# Reading a minibinder's interface, one round at a time

The starting design is a 63-residue minibinder that rests two helices against its target, an archaeal methylated-DNA-[protein]-cysteine S-methyltransferase DNA binding domain-containing protein. All structures and binding effects described here come from computation, not measurement.

Target sequence: MYKITTEDERKLAKLGAYQQAILRLLAEVPKGKVTTYGDLAKELSKRDTNWSPFASRAVGTTMRNNPCGPQIPCHRVIKSDGTVGNFRGGAKGAVEEKIAMLKDEGVTVRRGKIDLMDFRHKFKK

Starting design: SFGLSDEAKEAILDRLHDRMFSFLEDLLDIVDETGSQELARMFRAKERAFDRIYYGVRRELYA

This is the structural model for those sequences.
């Protein structure tokens, strides 16, 4: 898993508490695995009951505005139905880049979908 | 409750969460295509309603 650096801490400090928590959790997702927007929200709600497992807007905004990418790996976050989803706010060619990054990491992507049974990261605790 | 193990209850809740969150993702995609910020805000406000449904089901499973 990625170790957050001092430079990362400076960038994270400009974000709200929930956004920092999402990105710290995302840093746990290793190469060759993926997570979902829903799993990030759900896992954080288990760690702090003040946070909703349905904070879809907050997770989505955090991914779009990730100041520590790609080291904190927002490219490893996909939709709950296994589709890859957007990247870099829908910039031209960005989804193709996301798919290429995932494939380079050993994730199988077929027609924009990933088999979550094979690649879904399981958070501990 | 319902004669279910904790593992079975969590599996139900995980599957429920996946389906409910996927529904929100699809709705927000459709709404964003309209360009209406007002409509997007309305759907995002429904997250609390989904929260209540989900935790209501959880409460019943563990009652």
């Amino acid at each position: 898993m990625y170790k957050i650096t001092t430079e990362d801490e400076r960038k994270l400090a400009k974000l709200g508490a929930y956004q920092q928590a999402i990105l710290r959790l995302l840093a746990e997702v290793p190469k060759g695995k993926v997570t979902t927007y829903g799993d990030l929200a759900k896992e954080l709600s288990k760690r702090d009951t003040n946070w909703s497992p349905f904070a879809s807007r907050a997770v989505g905004t955090t991914m779009r505005n990730n100041p520590c990418g790609p080291q904190i790996p927002c490219h490893r976050v996909i939709k709950s139905d296994g589709t890859v989803g957007n990247f870099r706010g829908g910039a031209k060619g960005a989804v193709e880049e996301k798919i290429a990054m995932l494939k380079d990491e050993g994730v199988t992507v077929r027609r924009g979908k990933i088999d979550l049974m094979d690649f879904r990261h399981k958070f501990k605790k | 409750s319902f004669g279910l193990s904790d593992e079975a209850k969590e599996a139900i809740l995980d599957r429920l969460h996946d389906r409910m969150f996927s529904f929100l993702e699809d709705l927000l995609d459709i709404v964003d295509e309209t360009g209406s910020q007002e409509l997007a805000r309305m759907f995002r406000a429904k997250e609390r309603a989904f929260d209540r449904i989900y935790y209501g089901v959880r409460r019943e499973l563990y009652a």

On the binder's first helix, His17 and Phe21 lie against a target surface that includes Gly38 and the loop residue Phe54. The binder's Met20, Leu24, Phe50 and Tyr54 also gather around that Phe54. From the second helix, Glu47 hydrogen bonds to the target backbone at Ser56 and Arg57, and to the Ser56 side chain.

## 1. What does asparagine in place of Tyr55 do?

The ranking hardly moves, so the start remains the working design. Tyr55, on the binder's second helix, rests on target Pro53, whereas asparagine finds no lasting partner. That contact appears dispensable.

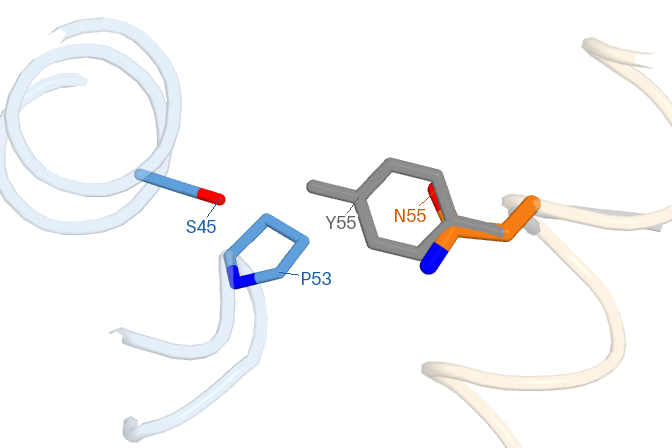
Asparagine (orange) in place of Tyr55 (gray), with target Ser45 and Pro53 in blue. Throughout, dashed lines are the polar contacts of just the one model drawn; the text counts only contacts that most of the models share.

## 2. How does glutamate in place of Arg44 fare?

This substitution is expected to help, and it joins the working design. The arginine, on the second helix, lies against target Arg57 and near target Arg64, crowding positive charges together. Glutamate still touches Arg57 and now forms a salt bridge with it. Trading repulsion for attraction probably explains the gain.

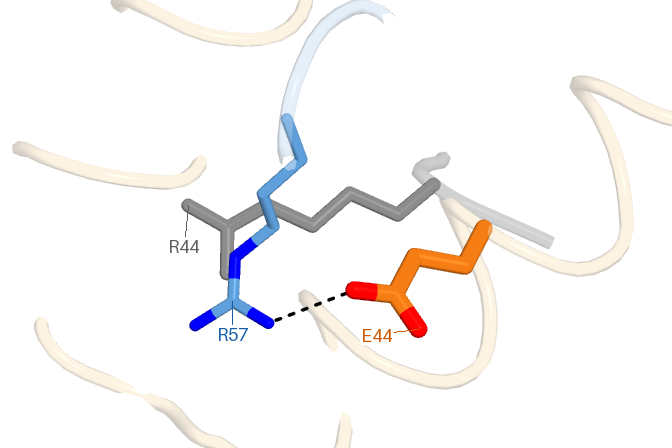
Glutamate in place of Arg44, beside target Arg57.

## 3. What happens with alanine in place of His17?

The variant ranks far worse and is set aside. Histidine fits against target Gly38, Lys42, Pro53 and Phe54 and hydrogen bonds to the Pro53 backbone. With alanine, the binder cannot be placed reliably, presumably because a methyl group supplies neither the ring's surface nor its hydrogen bond.

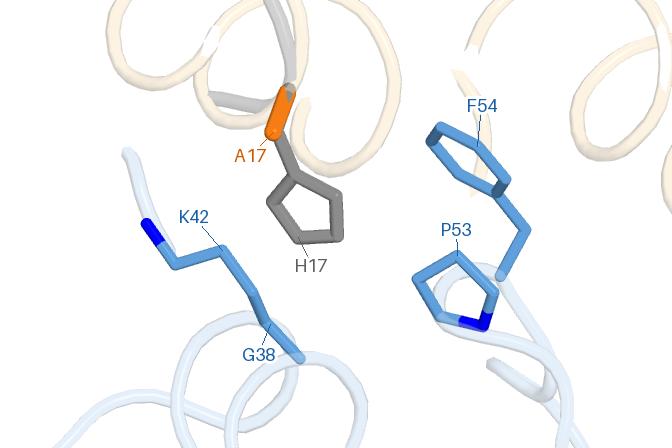
Alanine in place of His17, overlaid on the earlier design's pose, with target Gly38, Lys42, Pro53 and Phe54.

## 4. What about threonine in place of Phe21?

It underperforms badly in silico and is not kept. The phenyl ring spans target Tyr37, Gly38, Phe54 and Ser56. Threonine adds a hydrogen bond to target Ser80 but no longer reaches Tyr37 or Ser56, and binder Leu24 comes away from Phe54. A small polar group seems a poor exchange for broad packing.

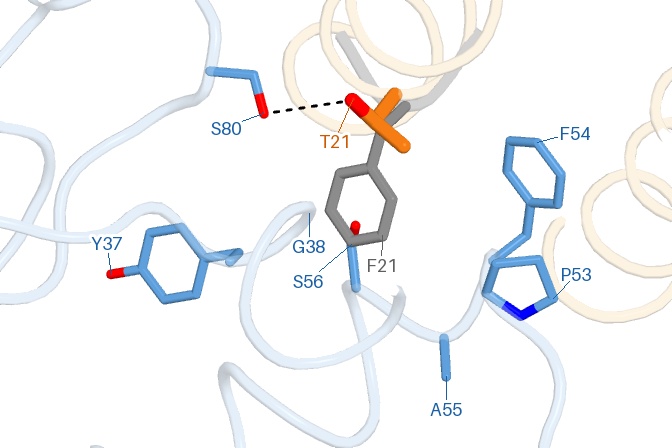
Threonine in place of Phe21, with target residues including Tyr37, Gly38, Phe54 and Ser80.

## 5. What changes with phenylalanine in place of Tyr55?

The two designs rank about level, and tyrosine stays. Either ring lies on target Pro53, so the hydroxyl appears to add little. Together with round 1, this suggests a tolerant position.

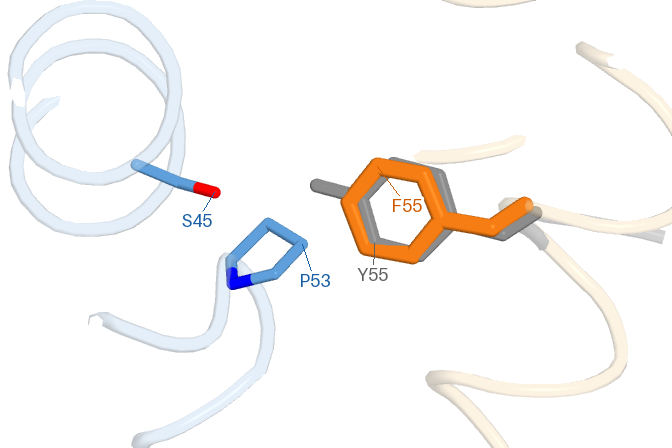
Phenylalanine in place of Tyr55, near target Ser45 and Pro53.

## 6. How do lysine in place of Asp18 and alanine in place of Glu47 fare?

The pair is expected to hurt severely, and neither is retained. On the first helix, Asp18 sits near the like-charged target Asp39 but forms a salt bridge with target Arg120. Lysine puts a positive charge beside that arginine instead. Alanine, meanwhile, gives up Glu47's hydrogen bonds to target Ser56 and Arg57. Either loss, or both, could account for the drop.

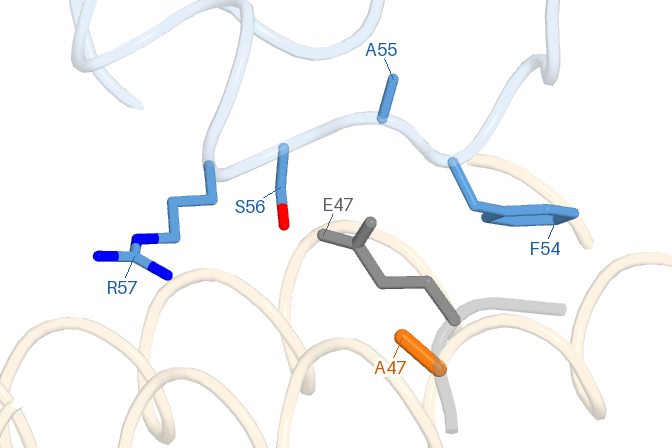
Alanine in place of Glu47, with target Phe54, Ala55, Ser56 and Arg57.

## 7. What comes of asparagine in place of His17 and aspartate in place of Leu28?

This variant ranks far below the working design, which stands. Asparagine still touches target Lys42 and Phe54 but loses Gly38 and the hydrogen bond to Pro53.

Further along the first helix, Leu28 lies against target Ser56 and Arg57. Aspartate hydrogen bonds to the former and forms a salt bridge with the latter, while binder Glu47 and Glu44 lose their own bonds to those side chains. The new contacts may merely displace old ones, though the two substitutions cannot be judged separately.

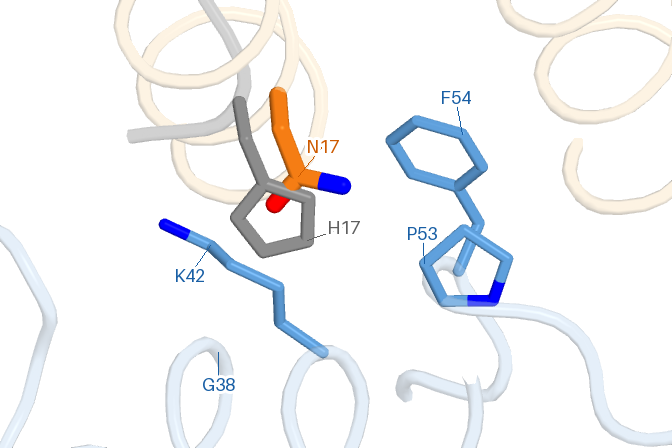
Asparagine in place of His17, with target Gly38, Lys42, Pro53 and Phe54.

## 8. What about tyrosine in place of His17 and leucine in place of Phe21?

Together they underperform by a wide margin in silico and are dropped. Tyrosine preserves much of histidine's packing and hydrogen bonds to the target backbone at Gly38 and Pro53. Leucine touches only Gly38, and binder Asp14 and Asp18 lose their salt bridges to target Lys42 and Arg120. The reduced packing echoes round 4, but the bulkier tyrosine may contribute too.

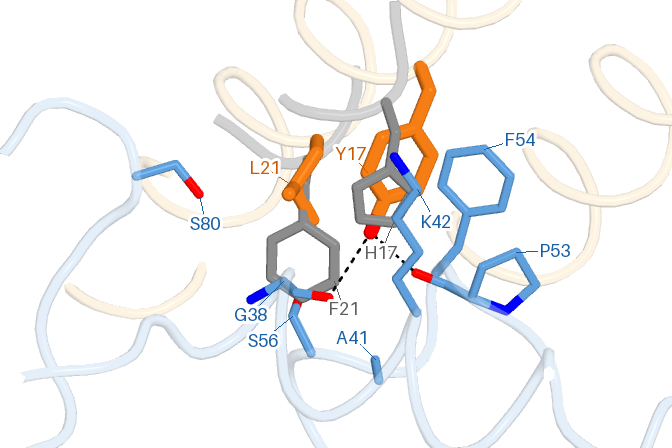
Tyrosine in place of His17 and leucine in place of Phe21, with target residues including Gly38, Lys42, Pro53 and Phe54.

## 9. What do leucine in place of Phe21 and tryptophan in place of Phe50 do?

They rank far worse, leaving the working design unchanged. Both original rings touch target Phe54, one from each helix. Shrinking one while enlarging the other may spoil that fit, but the variant has no dependable modelled position from which to read contacts.

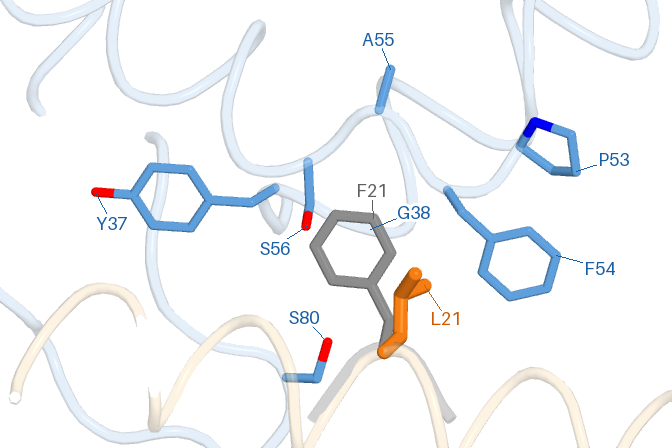
Leucine in place of Phe21, with target residues including Tyr37, Gly38, Phe54 and Ser56.

## 10. How does glycine in place of His17 fare?

Glycine is expected to hurt greatly, so histidine stays. The ring's packing and its hydrogen bond to target Pro53 give way to a faint touch on target Phe54. New salt bridges elsewhere apparently cannot compensate, and glycine's flexibility may also weaken the helix.

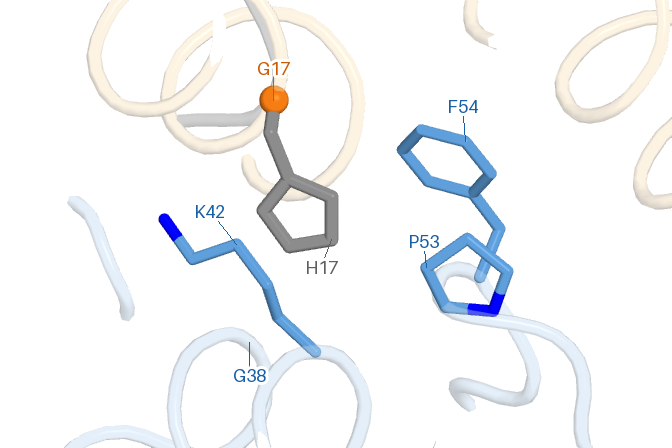
Glycine in place of His17, with target Gly38, Lys42, Pro53 and Phe54.

## 11. What happens with tyrosine in place of Met20 and aspartate in place of Phe21?

The ranking falls steeply, and both are discarded. The original side chains offer nonpolar surface to target Phe54, while the variant settles into no trustworthy arrangement. Losing the Phe21 ring is a plausible cause, and burying a charge is usually costly, but tyrosine's share is unknown.

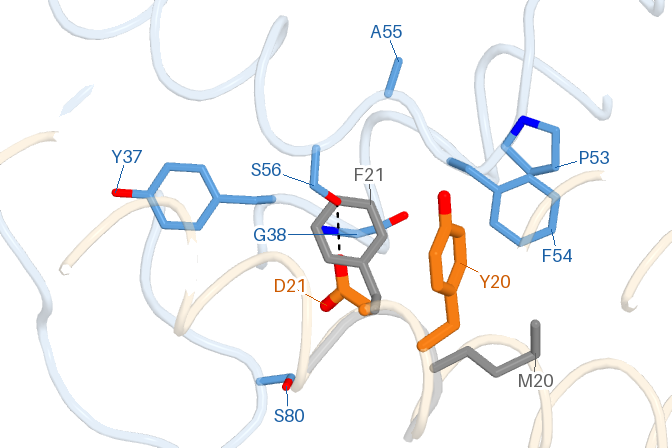
Aspartate in place of Phe21 and tyrosine in place of Met20, with target residues including Tyr37, Gly38 and Phe54.

## 12. What does proline in place of Asp26 do?

It makes little difference in silico and is not adopted. In the working design, this first-helix aspartate only grazes target Lys79, and proline makes no consistent contact. There seems little to lose here, although proline's tendency to disrupt helices warrants caution.

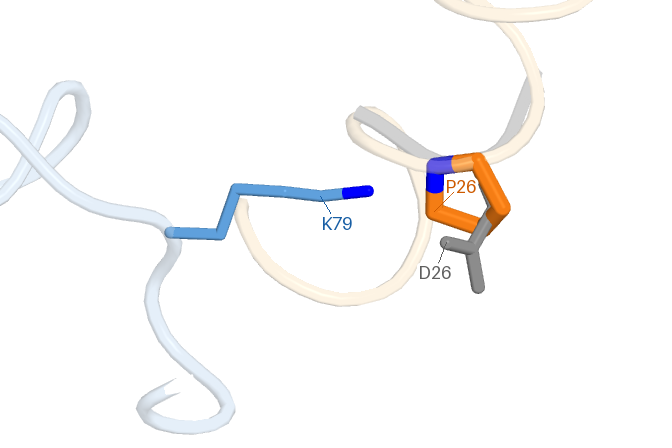
Proline in place of Asp26, near target Lys79.

## 13. What comes of tryptophan in place of Met20 and histidine in place of Phe50?

The combination ranks worse and is left behind. Both positions touch target Phe54 before and after, so the contacts do not explain the result. Tryptophan's bulk or histidine's polarity may suit this nonpolar cluster less well.

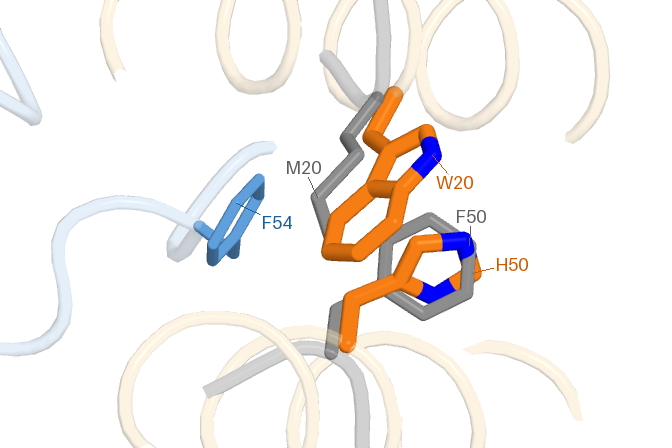
Tryptophan in place of Met20 and histidine in place of Phe50, around target Phe54.

## 14. What about leucine in place of Met20 and alanine in place of Asp51?

This pair outperforms the working design in silico, and both are carried forward. Leucine maintains methionine's contact with target Phe54. On the second helix, alanine surrenders a hydrogen bond to target Ser52 and only brushes Ser52 and Phe54.

The contacts offer no clear explanation, though binder Asp26 gains a salt bridge with target Lys79. Leucine is less flexible than methionine, while alanine favors helices and removes a charge near an aromatic ring, so either could be responsible.

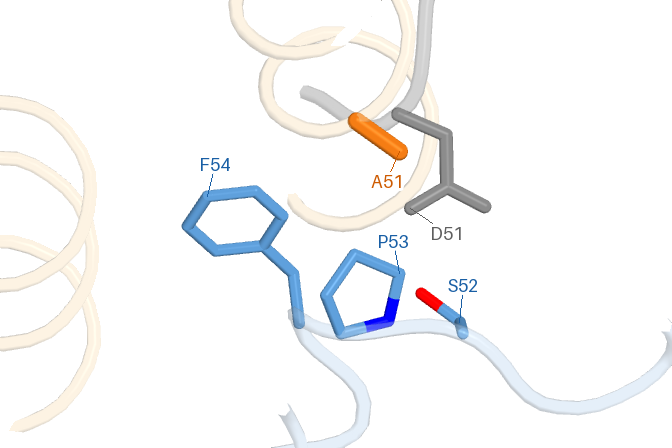
Alanine in place of Asp51, with target Ser52, Pro53 and Phe54.

## 15. How do arginine in place of Glu25 and histidine in place of Glu47 fare?

They rank much worse, so both glutamates remain. Glu25, on the first helix, lies against target Lys79 and hydrogen bonds to the Ser80 backbone. Arginine turns to target Ser56 and approaches the positively charged Arg64.

Histidine bonds to target Ser52 and the Phe54 backbone, abandoning Glu47's partners, and binder Phe50 loses touch with Phe54. Removing acids from this basic surface is a likely problem, though neither substitution is tested alone.

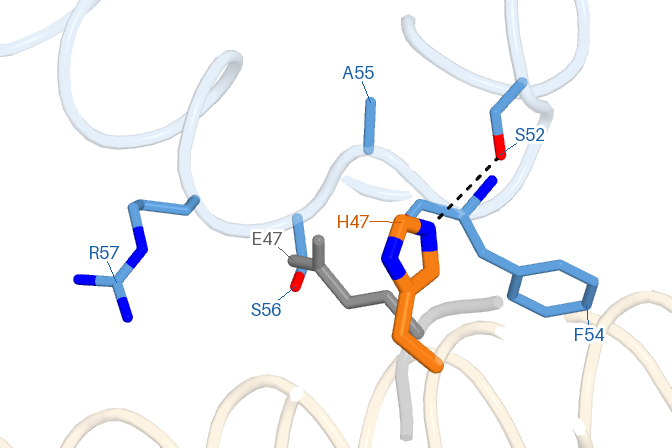
Histidine in place of Glu47, with target Ser52, Phe54, Ala55, Ser56 and Arg57.

## 16. What happens with histidine in place of Phe43?

The variant ranks better and becomes the working design. Phe43, on the second helix, scarcely reaches target Ser56 and Arg57, whereas histidine hydrogen bonds to Ser56. A polar ring probably suits this polar patch better. The gain comes even though binder Glu44 loses its salt bridge with Arg57.

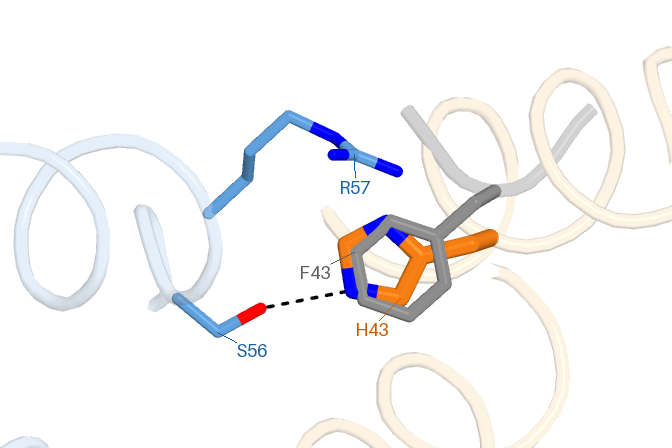
Histidine in place of Phe43, beside target Ser56 and Arg57.

## What this target wants from a binder

The best design overall carries glutamate in place of Arg44, leucine in place of Met20, alanine in place of Asp51 and histidine in place of Phe43. It ranks far better than the start, and its interface is predicted with confidence.

Final design: SFGLSDEAKEAILDRLHDRLFSFLEDLLDIVDETGSQELARMHEAKERAFARIYYGVRRELYA

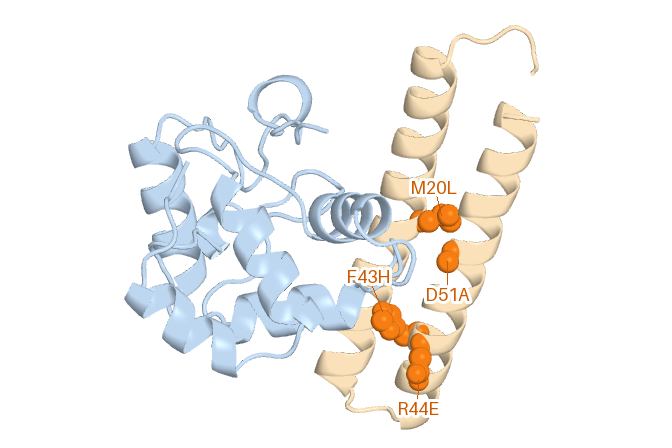
The final complex, with the target in pale blue, the binder in pale orange and side chains that differ from the start as orange spheres.

Above all, the predictions favor keeping the binder's His17, a ring that both packs and bonds to the target backbone, and Phe21, a broad aromatic surface. Every variant that replaces either ranks far worse. They also favor nonpolar company for target Phe54, supplied by binder Leu20, Leu24 and Phe50.

Toward the target's basic residues, the preferred binder side chains are acidic or polar: Glu47 at the backbone of target Ser56 and Arg57, Glu25 near target Lys79, a hydrogen-bonding histidine at position 43, and glutamate over arginine at 44. The case for Glu25 and Glu47 rests on paired substitutions, as does that for Leu20 and Ala51. Binder positions 26 and 55 tolerate the changes tried.

The predictions argue against shrinking the rings at binder positions 17 and 21, placing positive charges beside the target's arginines, and giving up central packing for extra polar contacts.